The target is a CarD family transcriptional regulator from Oscillospiraceae.

Target sequence: MFQENDLIYYGNTGVCRVVEVGYPPSKAPGKAGQLYYKLDPLYETGMIYVPVDTPVFMRPIITREQAQTFLSTLSDVKEDEFTSQRRAEMMDHYRSLLHAHSCESLAQLIKTLGNKAHRFSVLGRHLSAAEQEYKKRAENLLYGELAVALGLSTPEDAAALAGPALCNF

Starting minibinder sequence: FEEKKRRIVAEAKRLKDAGSDEPVIILAYPSWSQDQIEEILRGIRRDAGPKQKWEIIPAETDQ

Predicted starting complex, target first:
Amino acid sequence: MFQENDLIYYGNTGVCRVVEVGYPPSKAPGKAGQLYYKLDPLYETGMIYVPVDTPVFMRPIITREQAQTFLSTLSDVKEDEFTSQRRAEMMDHYRSLLHAHSCESLAQLIKTLGNKAHRFSVLGRHLSAAEQEYKKRAENLLYGELAVALGLSTPEDAAALAGPALCNF
Amino acid sequence: FEEKKRRIVAEAKRLKDAGSDEPVIILAYPSWSQDQIEEILRGIRRDAGPKQKWEIIPAETDQ
């Protein structure tokens, strides 16, 4: 059970701060006695109320030490080997990497789509809009968590540290 | 789901256009996946902008 001011990775949102652990106000009817987290997504202008027993994935963010180790191994991240002639299967696979909720899977997806984009640029082609969106979501999630873990001001600062290792072509 | 998403995104746009500082309320039903929630948030960012406030509140069952 998480406490007030804990930093967590929540579902597909990414880094949130636990602002409150308590009972919801009366505007959440039918849930008498249920404890809730009030989550503040650090890089959004929103607020999330969830029961503490939610089935949605939650973990603590990685430590500063884990983030530093991760950065030191980024150049070893390899693109994913999965391939399919069917676009729907490829999109499902990219989604599965996002939903692994780990820095490694996010980095793998970024590397995979970055390498694909590079190969496509030789042919005068671009990633599809969906592929660009998956890459952007993976970058936001990864760089957001790294920034917080390393004590950086913005996810852009984390991208400056990690991006060269993920995009060294 | 699709109709509720459209209503939420339209409300977000209306609040933005009106210059309101109030968040758009997203009643998130237990049957909705995290991908569906993200789809709503993307719609809000697209139509009302990345600074549009929102709140996600769990709903009871999808009756």
């Amino acid at each position: 059970m998480f406490q007030e001011n804990d930093l967590i990775y929540y579902g597909n949102t990414g880094v949130c701060r636990v602002v409150e652990v308590g009972y919801p106000p009366s505007k959440a009817p039918g849930k008498a006695g249920q404890l809730y987290y009030k989550l503040d997504p650090l890089y959004e202008t929103g607020m999330i109320y969830v029961p503490v027993d939610t089935p949605v994935f939650m973990r603590p963010i990685i430590t500063r030490e884990q983030a530093q180790t991760f950065l030191s191994t980024l150049s070893d991240v390899k693109e994913d080997e999965f391939t399919s002639q069917r676009r729907a299967e490829m999109m499902d696979h990219y989604r599965s990497l996002l939903h692994a909720h780990s820095c490694e899977s996010l980095a793998q997806l970024i590397k995979t789509l970055g390498n694909k984009a590079h190969r496509f640029s030789v042919l005068g082609r671009h990633l599809s809009a969906a592929e660009q969106e998956y890459k952007k979501r993976a970058e936001n999630l990864l760089y957001g968590e790294l920034a917080v873990a390393l004590g950086l001001s913005t996810p852009e600062d984390a991208a400056a540290l990690a991006g060269p290792a993920l995009c060294n072509f | 789901f699709e109709e509720k998403k459209r209503r939420i995104v339209a409300e977000a746009k209306r609040l933005k256009d009106a210059g309101s500082d109030e968040p758009v309320i997203i009643l998130a039903y237990p049957s909705w996946s995290q991908d569906q929630i993200e789809e709503i948030l993307r719609g809000i960012r697209r139509d009302a902008g990345p600074k549009q406030k929102w709140e996600i509140i769990p709903a009871e069952t999808d009756q």

All structures and binding outcomes described here are computed predictions, and none has been measured.

## Round 1: I57V

The first mutation evaluated is I57V, and the resulting binder is predicted to bind about as tightly as the starting design, which remains the baseline. In the binder's second strand, I57 rests against target Y49, whereas the smaller valine meets target A28. One nonpolar contact appears to substitute for another.

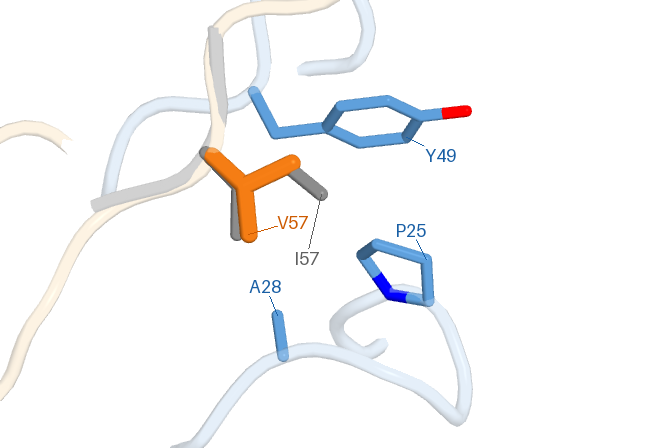
I57V beside target P25, A28 and Y49, with the old side chain in gray, the new one in orange and target residues in blue. Here and below, any dashes link polar atoms that lie close in one sampled model; some don't hold up in repeat predictions, and the text doesn't count them.

## Round 2: W54S, E55L, I56V and P58F

The variant combining W54S, E55L, I56V and P58F should bind far less tightly than the baseline, and is discarded. In the baseline, binder W54 and I56 form backbone hydrogen bonds along target T45, M47 and Y49, and both side chains lie against target I48. The variant cannot be placed reliably on the target. Losing the large tryptophan is a plausible cause, but the mutations cannot be separated.

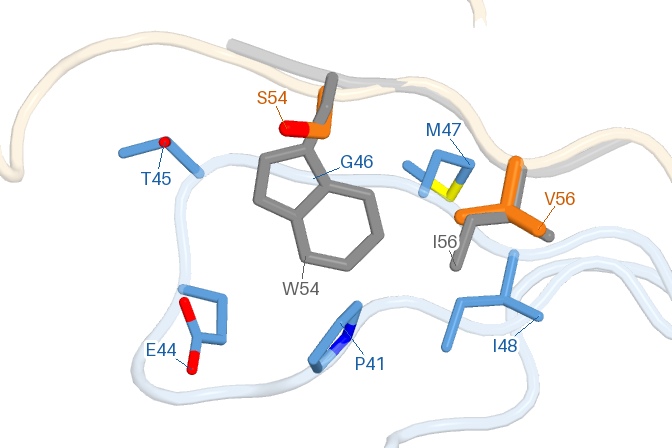
W54S and I56V, superimposed on the earlier design's pose, with target P41 and E44 to I48.

## Round 3: P58H

Once P58H is introduced, the predicted interaction strengthens, and this variant becomes the baseline. Proline in the second strand lies against target Y36 and Y49. Histidine hydrogen-bonds to target Y10, makes backbone hydrogen bonds to Y36 and Y49, and contacts V50. Proline has no amide hydrogen to donate, so replacing it probably lets the strand pairing extend. Nearby, binder A59 and E60 gain contacts with target P29 and Q34, respectively.

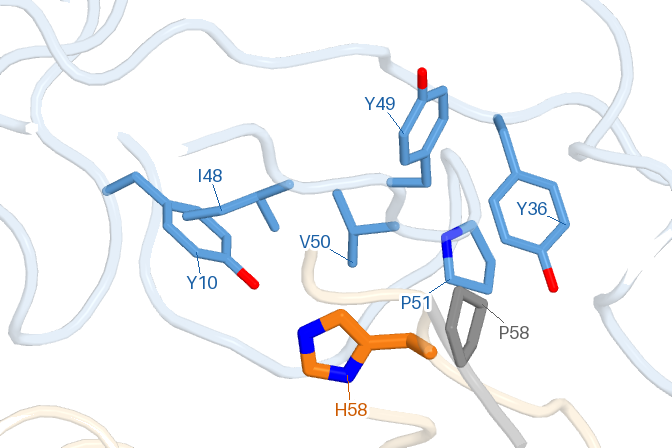
P58H with target Y10, Y36, Y49 and V50.

## Round 4: E60L

E60L is expected to make the binder more potent at binding the target, and is carried forward. This loop position, just beyond the second strand, gives up a backbone hydrogen bond to target P29. Leucine retains contact with target G30, K31 and Q34 and also reaches Y36 and P51, whose rings probably suit an uncharged side chain better than a carboxylate.

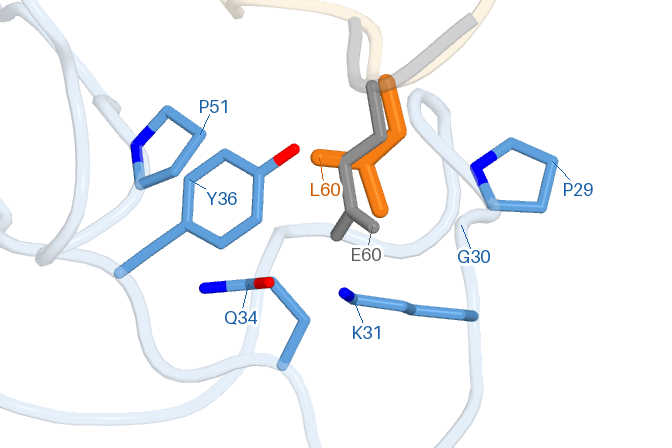
E60L among target P29, G30, K31, Q34, Y36 and P51.

## Round 5: D35L

With D35L under evaluation, the binder is modelled as about as tight as the baseline, which stands. In the second helix, D35 hydrogen-bonds to target N12 and H99, while leucine only grazes them. Binder E38 gains a hydrogen bond to target N12 and a salt bridge to R137, which may compensate.

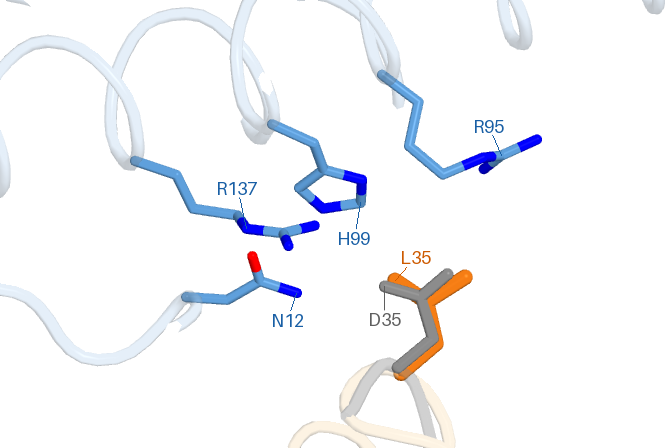
D35L near target N12, R95, H99 and R137.

## Round 6: E38D

The E38D variant should bind about as well as the baseline, and is not retained. Glutamate at this second-helix position scarcely reaches target R137, whereas the shorter aspartate forms a salt bridge with it and hydrogen-bonds to target N12. The contacts look favorable and do not explain the lack of gain.

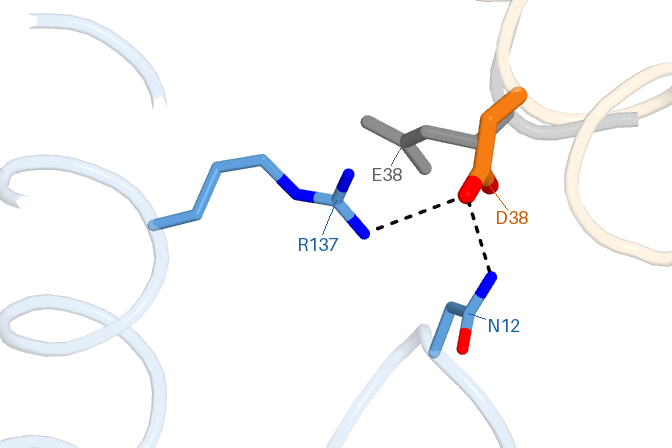
E38D with target N12 and R137.

## Round 7: R45K

With R45K in place, the computed interaction is essentially unaltered, and the baseline stays. Either side chain forms a salt bridge from the second helix to target E44, suggesting that either positive group serves. Elsewhere, binder E38 gains a salt bridge to target R137, while binder D35 loses its hydrogen bond to target H99.

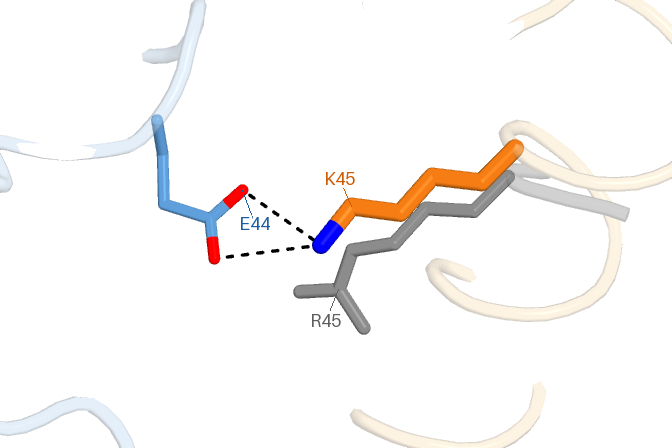
R45K beside target E44.

## Round 8: E38R

E38R is predicted to leave binding potency about level with the baseline, and is set aside. Where glutamate had only a glancing contact, arginine lies against target R137 and forms a salt bridge with target E133. Attraction to the acidic residue may be offset by repulsion from the basic one.

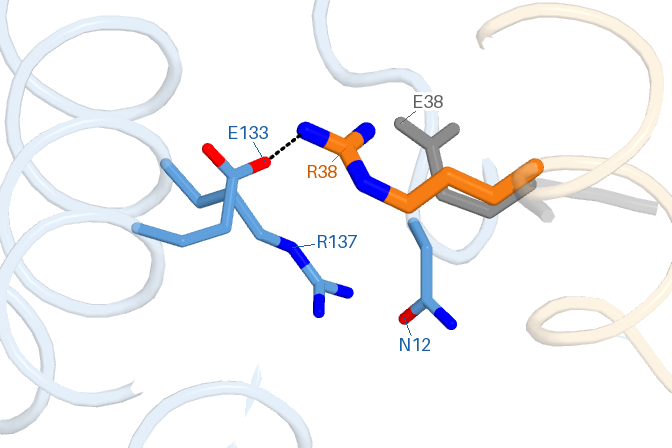
E38R with target N12, E133 and R137.

## Round 9: E55K

The next mutation is E55K, and the resulting binder is predicted to be about as tight as the baseline, which is kept. In the second strand, E55 only brushes target M47 and Y49. Lysine settles against that tyrosine, and binder D35 gains a salt bridge to target R95. Tolerance of a charge reversal suggests that charge at position 55 matters little.

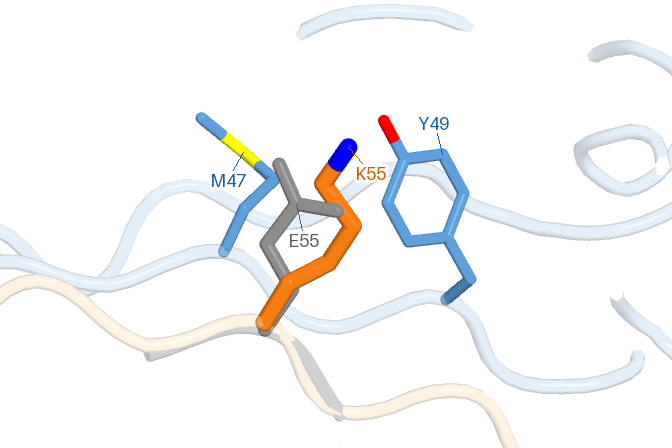
E55K alongside target M47 and Y49.

## Round 10: R42M

The R42M variant should bind roughly as well as the baseline, and is not adopted. R42, in the second helix, holds a positive charge close to target R137. Methionine removes that apposition but makes only marginal contact with target E133. Relieving the repulsion appears insufficient by itself.

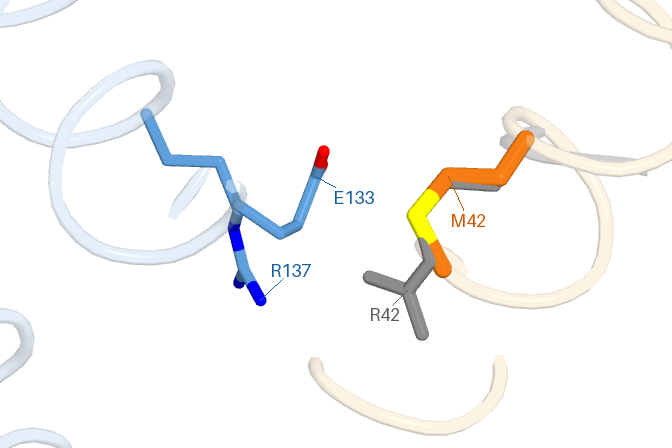
R42M near target E133 and R137.

## Round 11: I56K

Once I56K is introduced, the modelled interaction weakens greatly, and the mutation is rejected. Lysine preserves the backbone hydrogen bonds to target M47 and Y49 and still contacts I48. The losses lie elsewhere: binder Q34 leaves target V56, binder W54 leaves target P41, and binder D35 no longer bonds to target H99. A charge in this hydrophobic setting is probably costly to bury and may shift the whole binder.

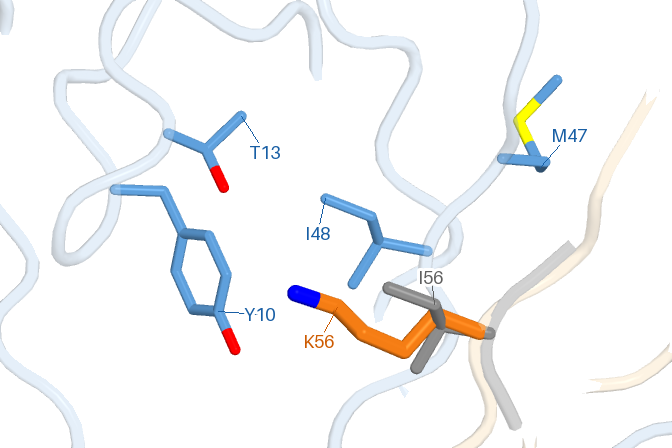
I56K among target Y10, T13, M47 and I48.

## Round 12: E38N, R45Q, E55Q and I56V

Together, E38N, R45Q, E55Q and I56V are expected to make binding less potent, so the baseline stands. Binder Q45 loses the salt bridge to target E44, and binder V56 keeps its backbone pairing but no longer reaches target I48. Binder N38 makes little contact, while Q55 and I57 gain contact with target Y49. Either loss could outweigh these gains, although neither is tested alone.

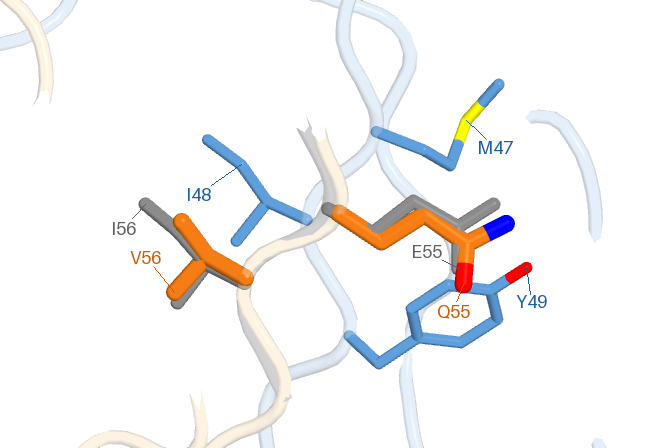
I56V and E55Q with target M47, I48 and Y49.

## Round 13: L60T

When L60T is evaluated, predicted binding is about as tight as in the baseline, and leucine stays. Threonine gives up much of leucine's packing but still touches target P51, restores the backbone bond to P29 and hydrogen-bonds to the backbone of K31. Polar contacts seem able to replace some nonpolar ones in this loop.

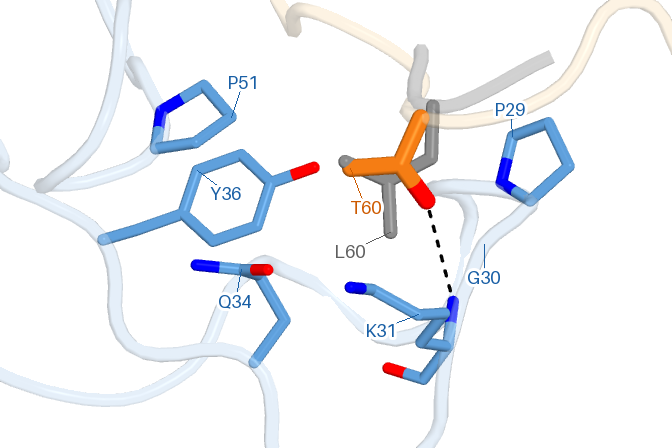
L60T among target P29, K31, Y36 and P51.

## Round 14: L27H, K51E, Q52K and W54Y

The variant carrying L27H, K51E, Q52K and W54Y should bind about as well as the baseline, and is not taken forward. Binder Y54 keeps the strand pairing and trades contact with target P41 and I48 for a hydrogen bond to E44. Binder loop residues E51 and K52 make backbone hydrogen bonds to target T45, and H27, in the first strand, skims target K27. Tyrosine thus seems an acceptable substitute, at least in this combination.

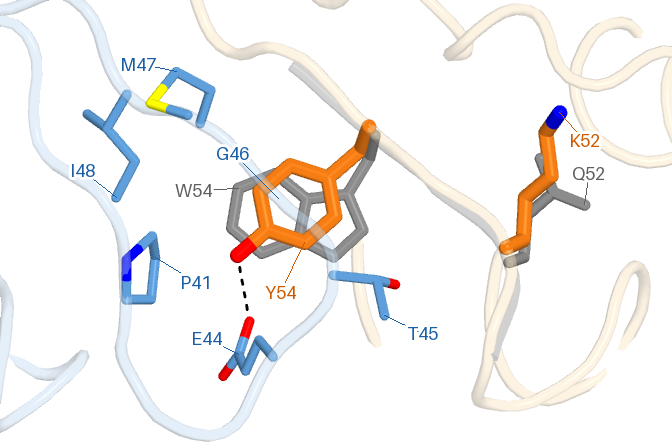
W54Y and Q52K with target P41 and E44 to I48.

## Round 15: E38D, R42D, R45K and Q52R

Once E38D, R42D, R45K and Q52R are introduced, the predicted interaction strengthens, and all are carried into the baseline. Binder D42 turns the like-charge approach to target R137 into a salt bridge, and binder D38 hydrogen-bonds to target N12. Binder K45 and R52 preserve the bonds to target E44 and T45, although binder D35 loses its bond to target H99. Because E38D and R45K were each neutral alone, the charge reversal is an attractive explanation, but no variant isolates it and the gain belongs to the set.

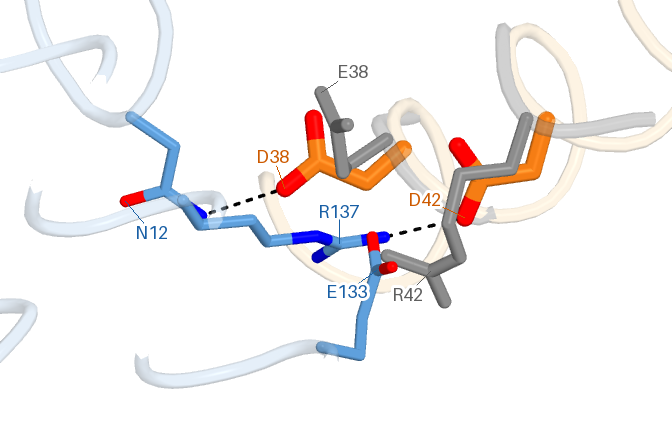
E38D and R42D with target N12, E133 and R137.

## Round 16: R52K

R52K is expected to leave the binder about equally potent, and arginine is kept. Both loop residues make a backbone hydrogen bond to target T45, as glutamine did, which probably explains the tolerance. Binder I25 and I57 lose contact with target K27 at no evident cost.

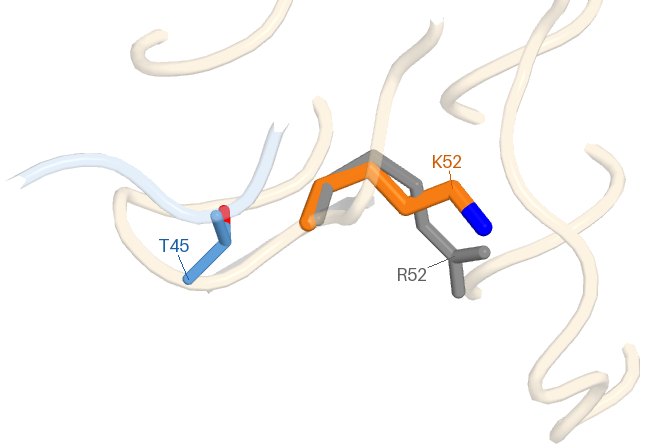
R52K beside target T45.

## Round 17: I56F

The mutation evaluated here is I56F, and the resulting binder is predicted to be looser than the baseline, which stands. Backbone pairing with target M47 and Y49 survives, but contact with I48 is lost, as is that between binder I25 and target K27. The flat, bulky ring probably fits less well than branched isoleucine, so hydrophobicity alone seems insufficient.

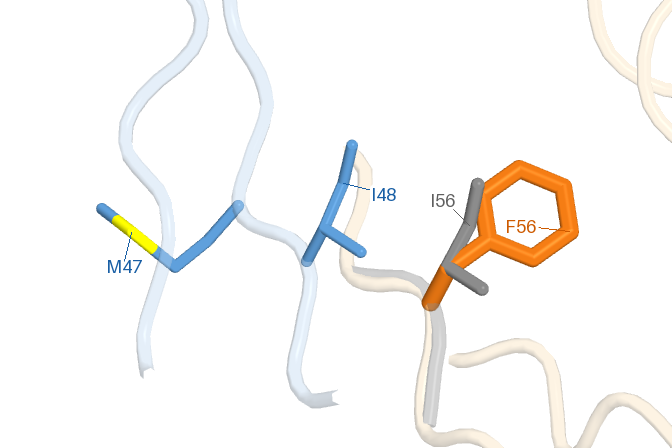
I56F with target M47 and I48.

## Round 18: D35K

The D35K variant should bind less tightly than the baseline, and is dropped. Lysine forfeits the hydrogen bond to target N12 and brings a positive charge near target R95. Since leucine was tolerated here on an earlier baseline, repulsion is a likelier cause than the lost bond.

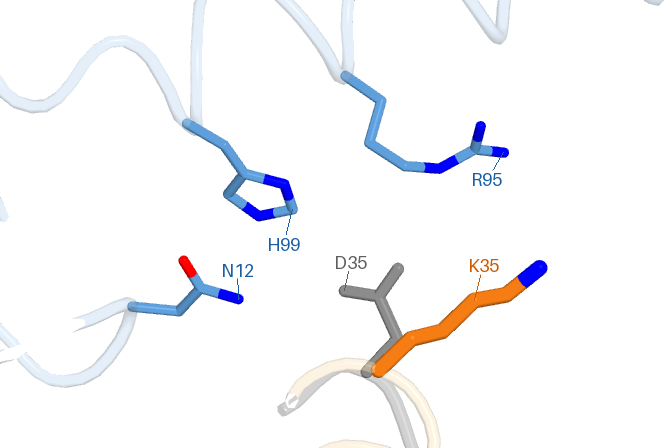
D35K near target N12, R95 and H99.

## The final design and the target's preferences

The best design is that of round 15. It carries E38D, R42D, R45K, Q52R, P58H and E60L, has a confidently modelled interface, and is predicted to bind far better than the starting design.

Final sequence: FEEKKRRIVAEAKRLKDAGSDEPVIILAYPSWSQDQIDEILDGIKRDAGPKRKWEIIHALTDQ

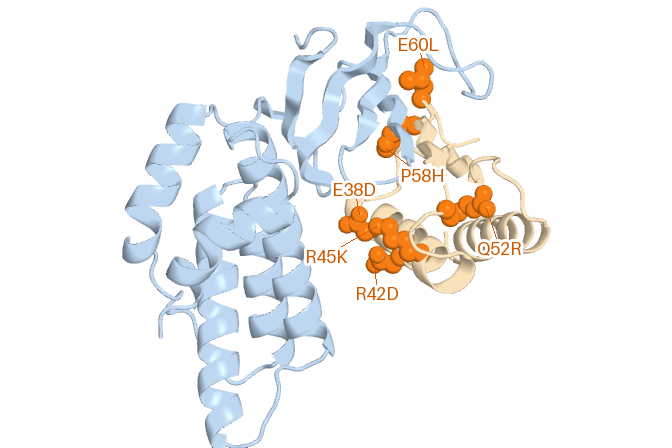
The final complex, with the target in pale blue, the binder in pale orange and side chains that differ from the start as orange spheres.

The predictions favor a binder strand that pairs with the target backbone from T45 to Y49, through binder positions 54, 56 and 58. Position 54 suits a large aromatic residue, position 56 isoleucine against target I48, and position 58 a residue such as histidine whose backbone can continue the pairing. Beyond the strand, binder position 60 does well with an uncharged side chain, leucine or threonine, that reaches target P51.

On the binder's second helix, the favored arrangement places aspartates at 35 and 38 beside target N12, aspartate at 42 opposite target R137, and lysine or arginine at 45 opposite target E44. Single changes on this face bring no predicted gain, and improvement appears only in combination. Binder positions 52, 55 and 57 tolerate the single substitutions tried. The predictions argue against proline at binder position 58, a positive charge at 35, and wholesale replacement of the pairing strand. Position 56 appears the least forgiving: valine occurs only in weaker combinations, phenylalanine lowers predicted binding, and lysine lowers it greatly.